Side-chain changes in a minibinder designed against an ArCOG06342 family protein

The starting design was an 85-residue helical minibinder that lay against a mostly helical surface of its target, an ArCOG06342 family protein. All structures and binding effects described here were computed, not measured, and may be mistaken.

Target sequence: MSQATFDDDLFEDAASEMRADVEASLDEARGALPEADAVWDVDADNTLGVLNALRSALDVEDAEDHLVDAKKWYTMGERADAFEDADDLAEEIEAVEDLLDDVTEAHEEVSDLASTVPQLRSALEEFEADDETEETDEEEADAEADADAEEAEA

Starting binder sequence: SSEEEKEIKEKFLKIANAFSALLFYLIENGKLEKLSKKLLRKIFILIKKMRRIEKNGEKASEEEIRKLIKEMKEAIKELRDVLNN

The two are predicted to dock like this:
Amino acid sequence: MSQATFDDDLFEDAASEMRADVEASLDEARGALPEADAVWDVDADNTLGVLNALRSALDVEDAEDHLVDAKKWYTMGERADAFEDADDLAEEIEAVEDLLDDVTEAHEEVSDLASTVPQLRSALEEFEADDETEETDEEEADAEADADAEEAEA
Amino acid sequence: SSEEEKEIKEKFLKIANAFSALLFYLIENGKLEKLSKKLLRKIFILIKKMRRIEKNGEKASEEEIRKLIKEMKEAIKELRDVLNN
Repeated sequence: MSQATFDDDLFEDAASEMRADVEASLDEARGALPEADAVWDVDADNTLGVLNALRSALDVEDAEDHLVDAKKWYTMGERADAFEDADDLAEEIEAVEDLLDDVTEAHEEVSDLASTVPQLRSALEEFEADDETEETDEEEADAEADADAEEAEA
Repeated sequence: SSEEEKEIKEKFLKIANAFSALLFYLIENGKLEKLSKKLLRKIFILIKKMRRIEKNGEKASEEEIRKLIKEMKEAIKELRDVLNN
């Protein structure tokens, strides 16, 4: 076997292993994304509890780390012309990245609500303290909600 | 000897870590484009050799490890030359 042919065989073997690394990292990223039931079937006693549980389910740091790993191996292989199916791998990476972006955006929105809703509850309680003699029904609901924020709106 | 074998494996791991850190630094900073395709293919082969040594552990001969250390040092030099351009 010539030296050039031997080096080509070594590279092809190494490229196959690198492609497997891309796919393994993508599989781990997919596995670290939240399941649909985890974002839909949240079990909590009140609105704040729901928001906190949803925020936790949308935390995708592990998926991001795995995607970074997949992209590192993909970038090396694409640059080296190591992958015959480079376009297919790029599409797989993009699909995971797009979904991860959606989950990350949802995490930010839920995090914002987890801050905003308690502030709104406090503002409404203050307003009700001033209007106690004119409007009565909101005070009992908001007072209970303030005392048990995670159980409010049940 | 057993101590010489242990020292060579420690040197291998230290240099392999330095090589990997430099390579991933170039990737993360968008400088992979400065590497020739020829160098990248040599790096692919080098990574496969490094993984085989790590998997084989004590089965790898001192000669194989010393040869790979030399190859890693040469690759590090090439990567550093690219970084300095």

The binder's first helix rested on target Lys72, Trp73 and Met76, and the following loop hydrogen-bonded to target Arg79. Its second helix crossed a hydrophobic patch around target Phe11, Ala14 and Met18 and formed salt bridges with Glu17, Asp21 and Asp81 at the rim. Each mutant was made from the running best and compared with it.

The first mutant had tyrosine in place of binder Ile27 and alanine in place of Leu40, and it ranked higher. Ile27 had touched target Lys72 and Met76, whereas the tyrosine lay against Val68, Lys71 and Lys72, where a ring could plausibly rest on the lysines' hydrocarbon stems. Ala40 still met target Arg79 and Ala80. Binder Leu35 settled against both Met76 and Arg79, while Leu23 and Phe24 lost their contacts. Neither mutation could be credited alone, and both were carried forward.

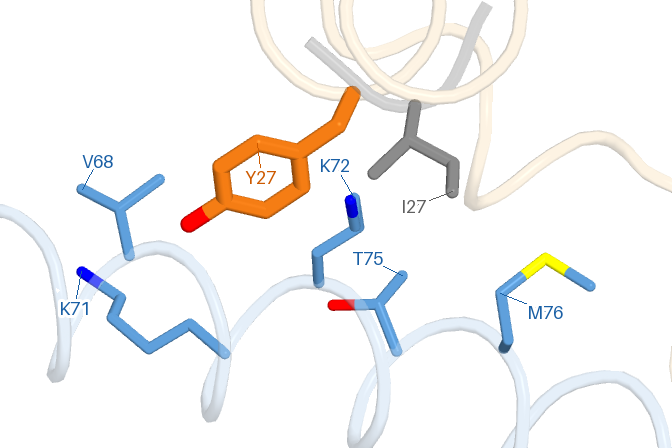
Tyrosine in place of binder Ile27 near target Val68, Lys71 and Lys72, with the old side chain gray, the new one orange and target residues blue. Only one of the repeated predictions is pictured each time, with dashes for its possible hydrogen bonds; a bond that most other predictions lack is treated as absent in the text.

With phenylalanine in place of both Arg41 and Ile45, predicted affinity was far lower. No reliable binding arrangement emerged. Binder Arg41 had leaned on target Phe11 and Ala80 and hydrogen-bonded to the backbone of Ala80 and Asp81, while Ile45 had touched Leu10 and Phe11. Lost hydrogen bonds or crowding by the rings could have been responsible.

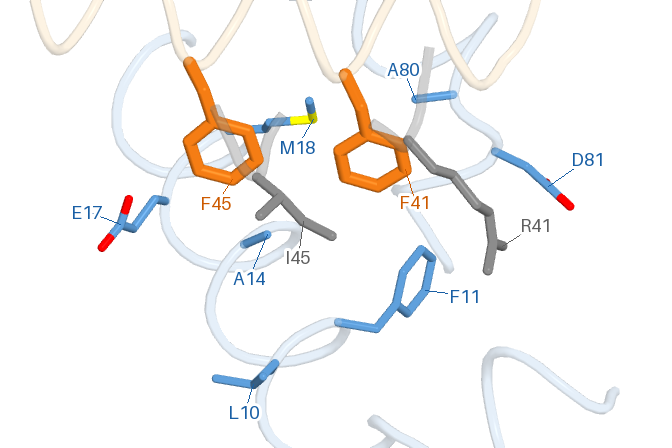
Phenylalanine in place of binder Arg41 and Ile45, with target Leu10, Phe11, Ala80 and Asp81.

Valine in place of Ile45, together with glutamate in place of Arg51, weakened the modelled interaction. The valine still reached target Leu10 and Phe11. The glutamate, however, put a negative charge beside target Asp21, formerly the arginine's salt-bridge partner, and binder Lys48 lost its bridge to Glu17. Repulsion seemed the likelier cause, though the mutations were not separated.

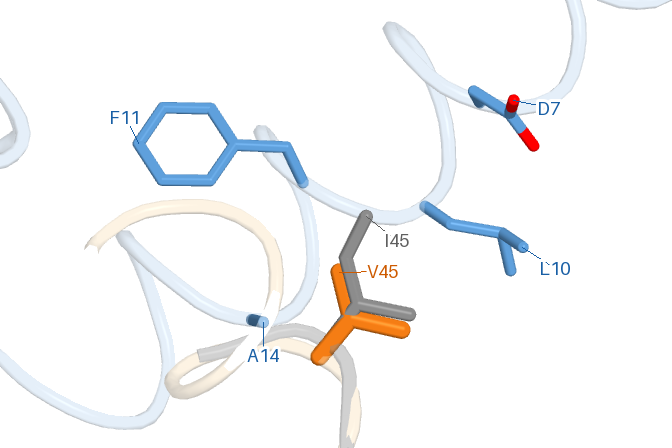
Valine in place of binder Ile45, near target Leu10 and Phe11.

Arginine in place of Leu32 was predicted to diminish binding sharply. The leucine had lain against target Thr75 and Met76, and the mutant could not be placed with confidence. A positive charge was probably ill suited to this largely nonpolar spot between target Lys72 and Arg79.

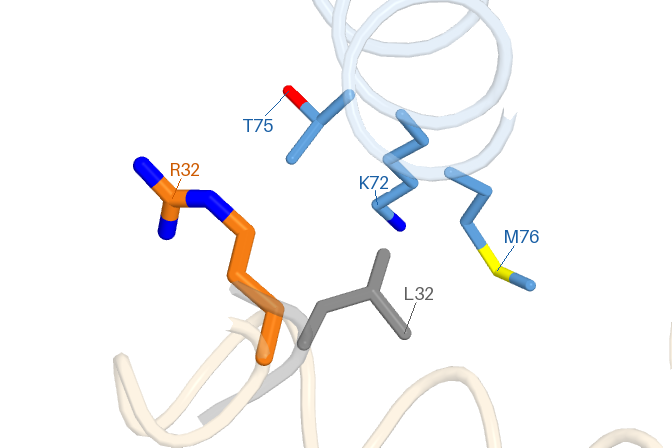
Arginine in place of binder Leu32, beside target Lys72, Thr75 and Met76.

A mutant with arginine in place of Tyr27 and aspartate in place of Glu33 ranked far lower. Its position on the target was uncertain. The tyrosine had rested on target Lys71 and Lys72, which might repel an arginine, whereas Glu33 had bonded to target Arg79 through its backbone, which aspartate shares.

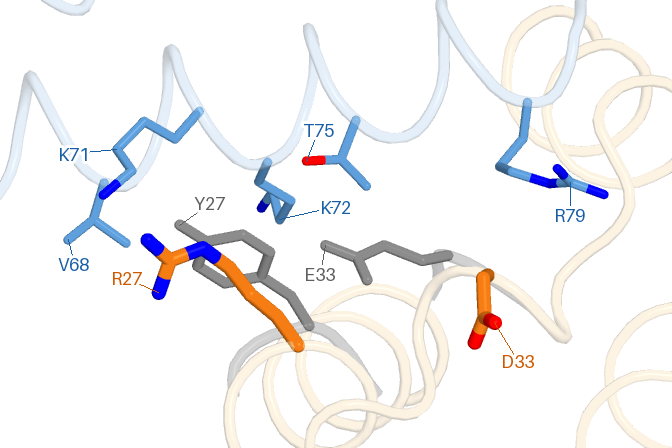
Arginine in place of binder Tyr27 and aspartate in place of Glu33, overlaid on the earlier design's pose, near target Lys71, Lys72 and Arg79.

Isoleucine in place of Leu32 and phenylalanine in place of Arg41 made the modelled interaction much weaker. No dependable complex was obtained. Isoleucine preserved the hydrophobic character facing target Thr75 and Met76, so suspicion fell on the phenylalanine, which could not supply the arginine's hydrogen bonds.

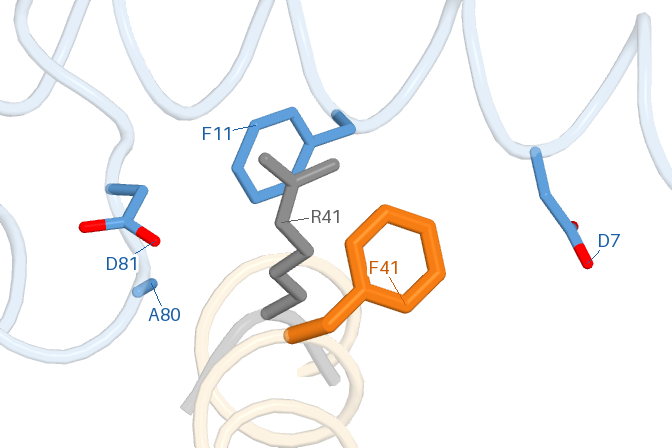
Phenylalanine in place of binder Arg41, near target Phe11, Ala80 and Asp81.

Predicted affinity was much lower with phenylalanine in place of Leu35 and tyrosine in place of Arg41. The model settled on no clear arrangement. Leu35 had fitted against target Met76 and Arg79, where a ring might be too bulky, and tyrosine's hydroxyl was perhaps a poor substitute for arginine's charged tip. Either mutation could have been to blame.

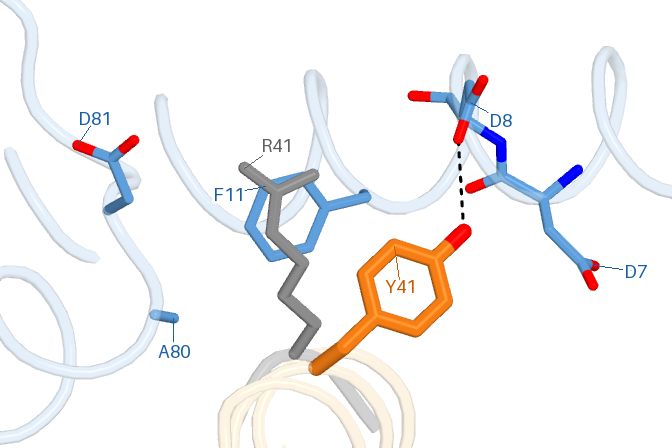
Tyrosine in place of binder Arg41, with target Asp8, Phe11, Ala80 and Asp81.

Aspartate in place of Glu33, this time alone, left the ranking essentially unchanged. The backbone hydrogen bond to target Arg79 survived the shorter side chain. The mutation was not kept, but it pointed to arginine at binder position 27 as the cause of the earlier paired loss.

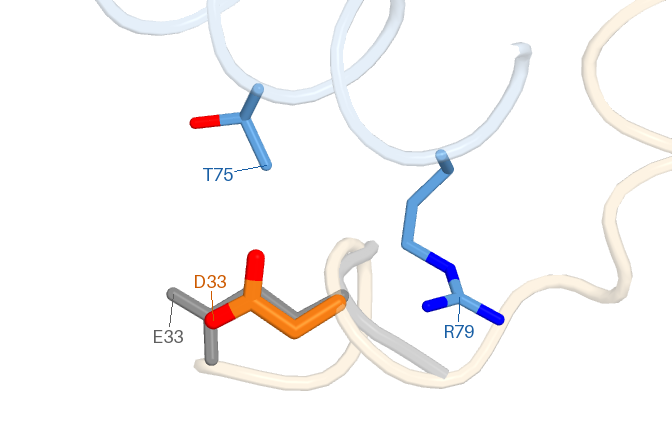
Aspartate in place of binder Glu33, near target Thr75 and Arg79.

Tryptophan in place of Lys37 made little difference to predicted affinity. The lysine's salt bridge with target Asp81 disappeared, as did binder Arg41's bond to that residue's backbone. The tryptophan stayed against target Ala80 and hydrogen-bonded to its backbone, perhaps compensating. Lys37 was retained.

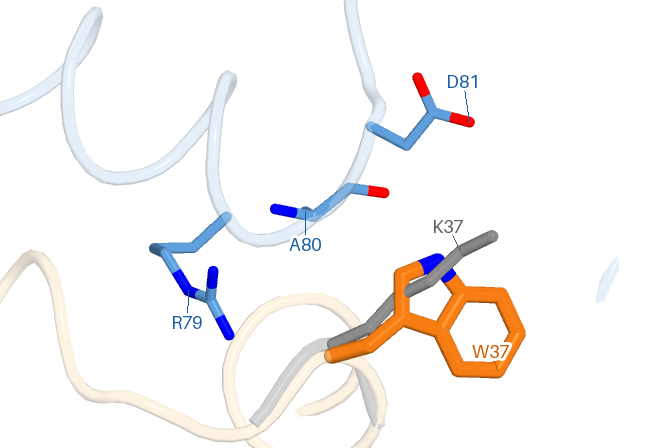
Tryptophan in place of binder Lys37, beside target Arg79, Ala80 and Asp81.

With tryptophan in place of Phe44, the modelled interaction became weaker. The phenylalanine had sat among target Phe11, Ala14, Ala15, Met18, Met76, Gly77, Ala82 and Phe83. Tryptophan kept Ala14, Met18 and Met76 and reached Trp73 but lost the others, suggesting that it was too large to sit in the same hollow.

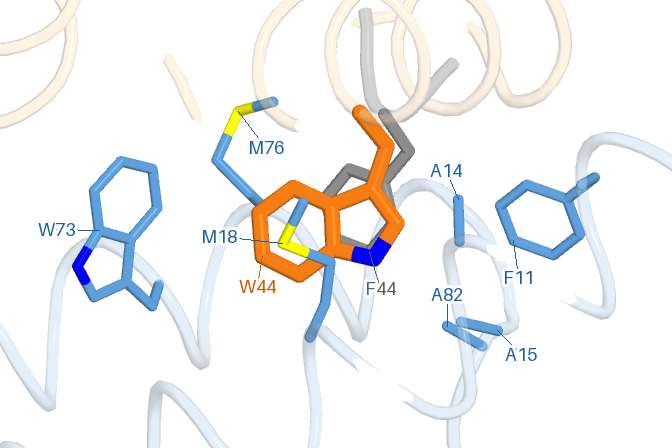
Tryptophan in place of binder Phe44, among target Phe11, Ala14, Met18, Trp73 and Met76.

Leucine in place of Arg41 ranked far lower. The binder no longer had a well-defined position. Because this mutation stood alone, it indicated that a hydrophobic side chain beside target Phe11 was not enough, presumably because the arginine's polar tip was also needed.

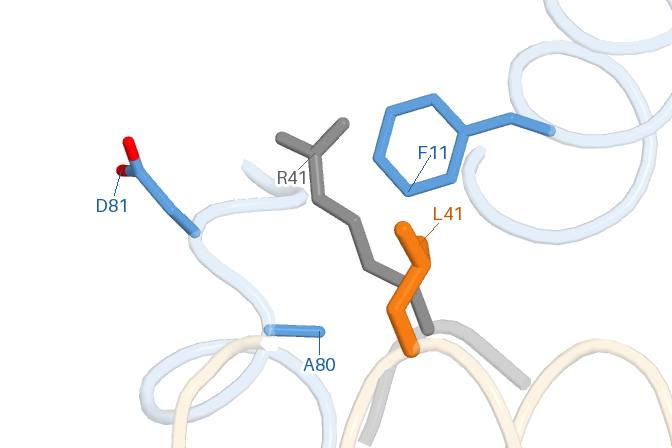
Leucine in place of binder Arg41, near target Phe11, Ala80 and Asp81.

Aspartate in place of Arg41 was predicted to diminish binding severely. It too yielded no trustworthy complex. Short and negative, aspartate could not donate hydrogen bonds to the target's backbone carbonyls and would probably be repelled by target Asp8 and Asp81.

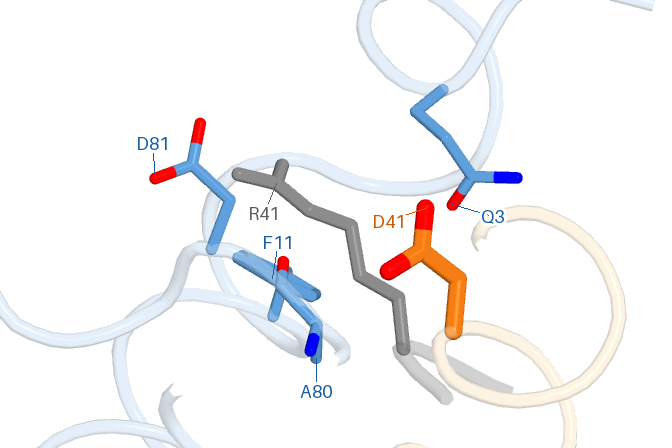
Aspartate in place of binder Arg41, with target Gln3, Phe11, Ala80 and Asp81.

The modelled interaction was about as strong with glutamine in place of Lys48. A hydrogen bond to target Glu17 replaced the salt bridge, and contact with Ala14 persisted while that with Asp13 was lost. A neutral donor apparently sufficed here, though the running best kept its lysine.

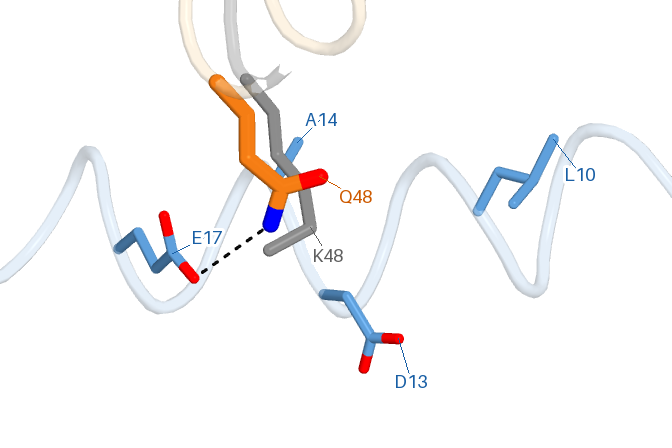
Glutamine in place of binder Lys48, beside target Asp13, Ala14 and Glu17.

Leucine in place of Tyr27, combined with tryptophan in place of Leu35, gave a far lower predicted affinity. Leu27 turned to target Thr75 and Met76, leaving the tyrosine's site on Val68, Lys71 and Lys72. Trp35 kept its backbone bond to target Arg79, but both it and binder Leu32 lost Met76. New contacts from binder Leu23 and Phe24 evidently did not offset this rearrangement, for which neither mutation could be singled out.

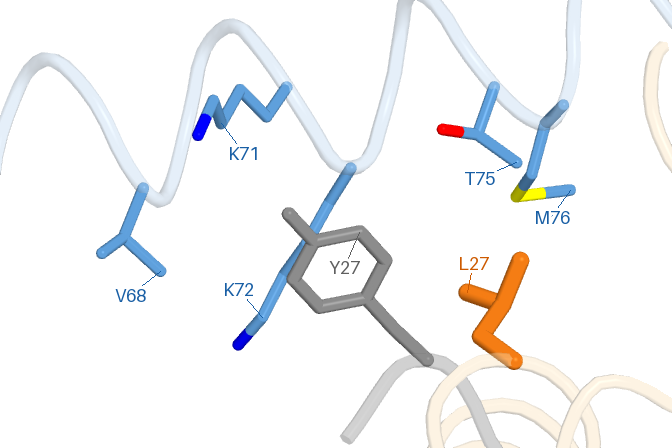
Leucine in place of binder Tyr27, with target Val68, Lys71, Lys72, Thr75 and Met76.

Valine in place of Phe44 was predicted to boost binding. It retained target Phe11, Ala14, Met18 and Met76 but gave up the ring's other partners. Binder Tyr27 gained target Thr75, while Arg41 lost its bond to the backbone of Asp81. The contacts did not readily explain the gain, although the tryptophan result also suggested that bulk here hindered a close fit. The valine was carried forward.

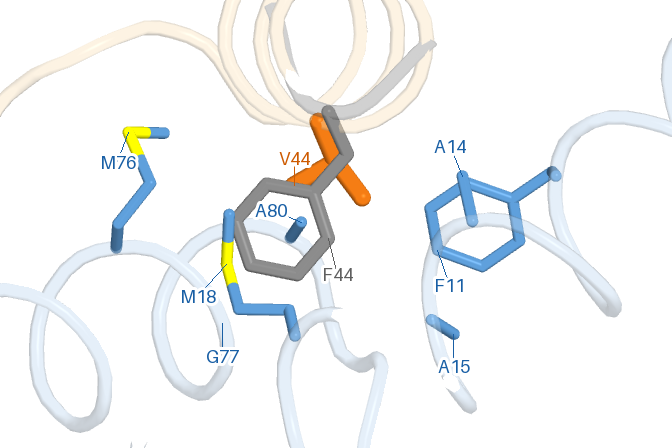
Valine in place of binder Phe44, among target Phe11, Ala14, Met18 and Met76.

Isoleucine in place of Leu32 and histidine in place of Lys48 made the modelled interaction stronger. Ile32 added target Arg79 to the leucine's contacts with Thr75 and Met76. His48 lay against target Asp13, Ala14 and Glu17, exchanging the salt bridge for a hydrogen bond to Glu17, and binder Arg41 gained a salt bridge with Asp8. Both mutations were kept, their separate contributions unknown. Isoleucine's tolerance here further implicated its earlier partner, phenylalanine at position 41.

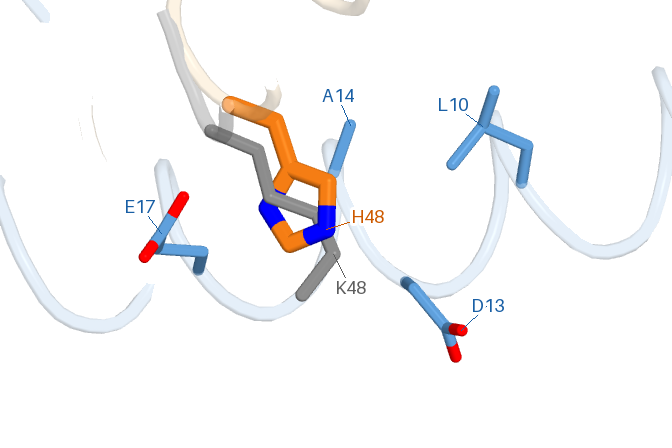
Histidine in place of binder Lys48, near target Asp13, Ala14 and Glu17.

With tryptophan in place of Ser36 and methionine in place of Arg41, the design ranked far lower. The serine had only grazed target Arg79, and the tryptophan found no consistent partner. Methionine touched target Phe11 and Ala80 but could not form the salt bridge with Asp8, and binder Leu35 lost Met76. The result fitted a need for arginine, although the tryptophan may have contributed.

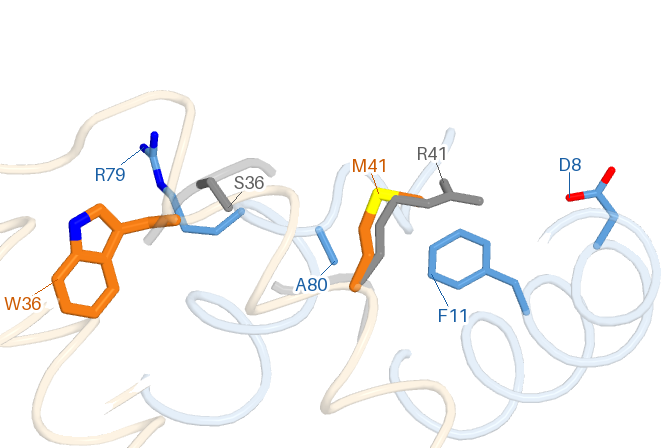
Methionine in place of binder Arg41 and tryptophan in place of Ser36, with target Asp8, Phe11, Arg79 and Ala80.

The best design overall therefore carried Tyr27, Ile32, Ala40, Val44 and His48. It ranked far higher than the starting design, and its interface was modelled with confidence.

Final binder sequence: SSEEEKEIKEKFLKIANAFSALLFYLYENGKIEKLSKKLARKIVILIHKMRRIEKNGEKASEEEIRKLIKEMKEAIKELRDVLNN

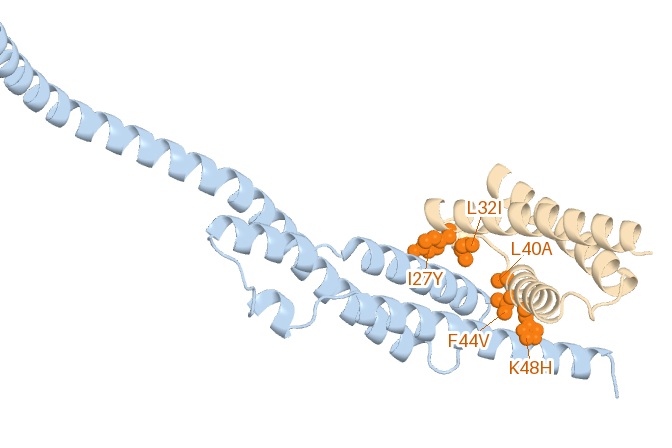
The whole final complex, with the target pale blue, the binder pale orange and side chains that differ from the start as orange spheres.

For this target, the predictions favored a compact hydrophobic center with polar partners around it. At binder position 44, facing target Phe11, Ala14, Met18 and Met76, valine was preferred to phenylalanine, and phenylalanine to tryptophan. Aliphatic residues at positions 32 and 35 suited target Met76 and its neighbors, and tyrosine at 27, introduced with alanine at 40, suited the stems of Lys71 and Lys72. Toward the target's acidic rim, the predictions favored arginine at 41 above every replacement tried, a hydrogen-bond donor at 48 for Glu17 and, less certainly, a positive charge at 51 for Asp21. Positions 33 and 37 tolerated the changes tried. The features to avoid were arginine at 27 or 32, an acid at 41 and probably at 51, a purely hydrophobic residue at 41, and extra bulk at 44 and possibly at 35.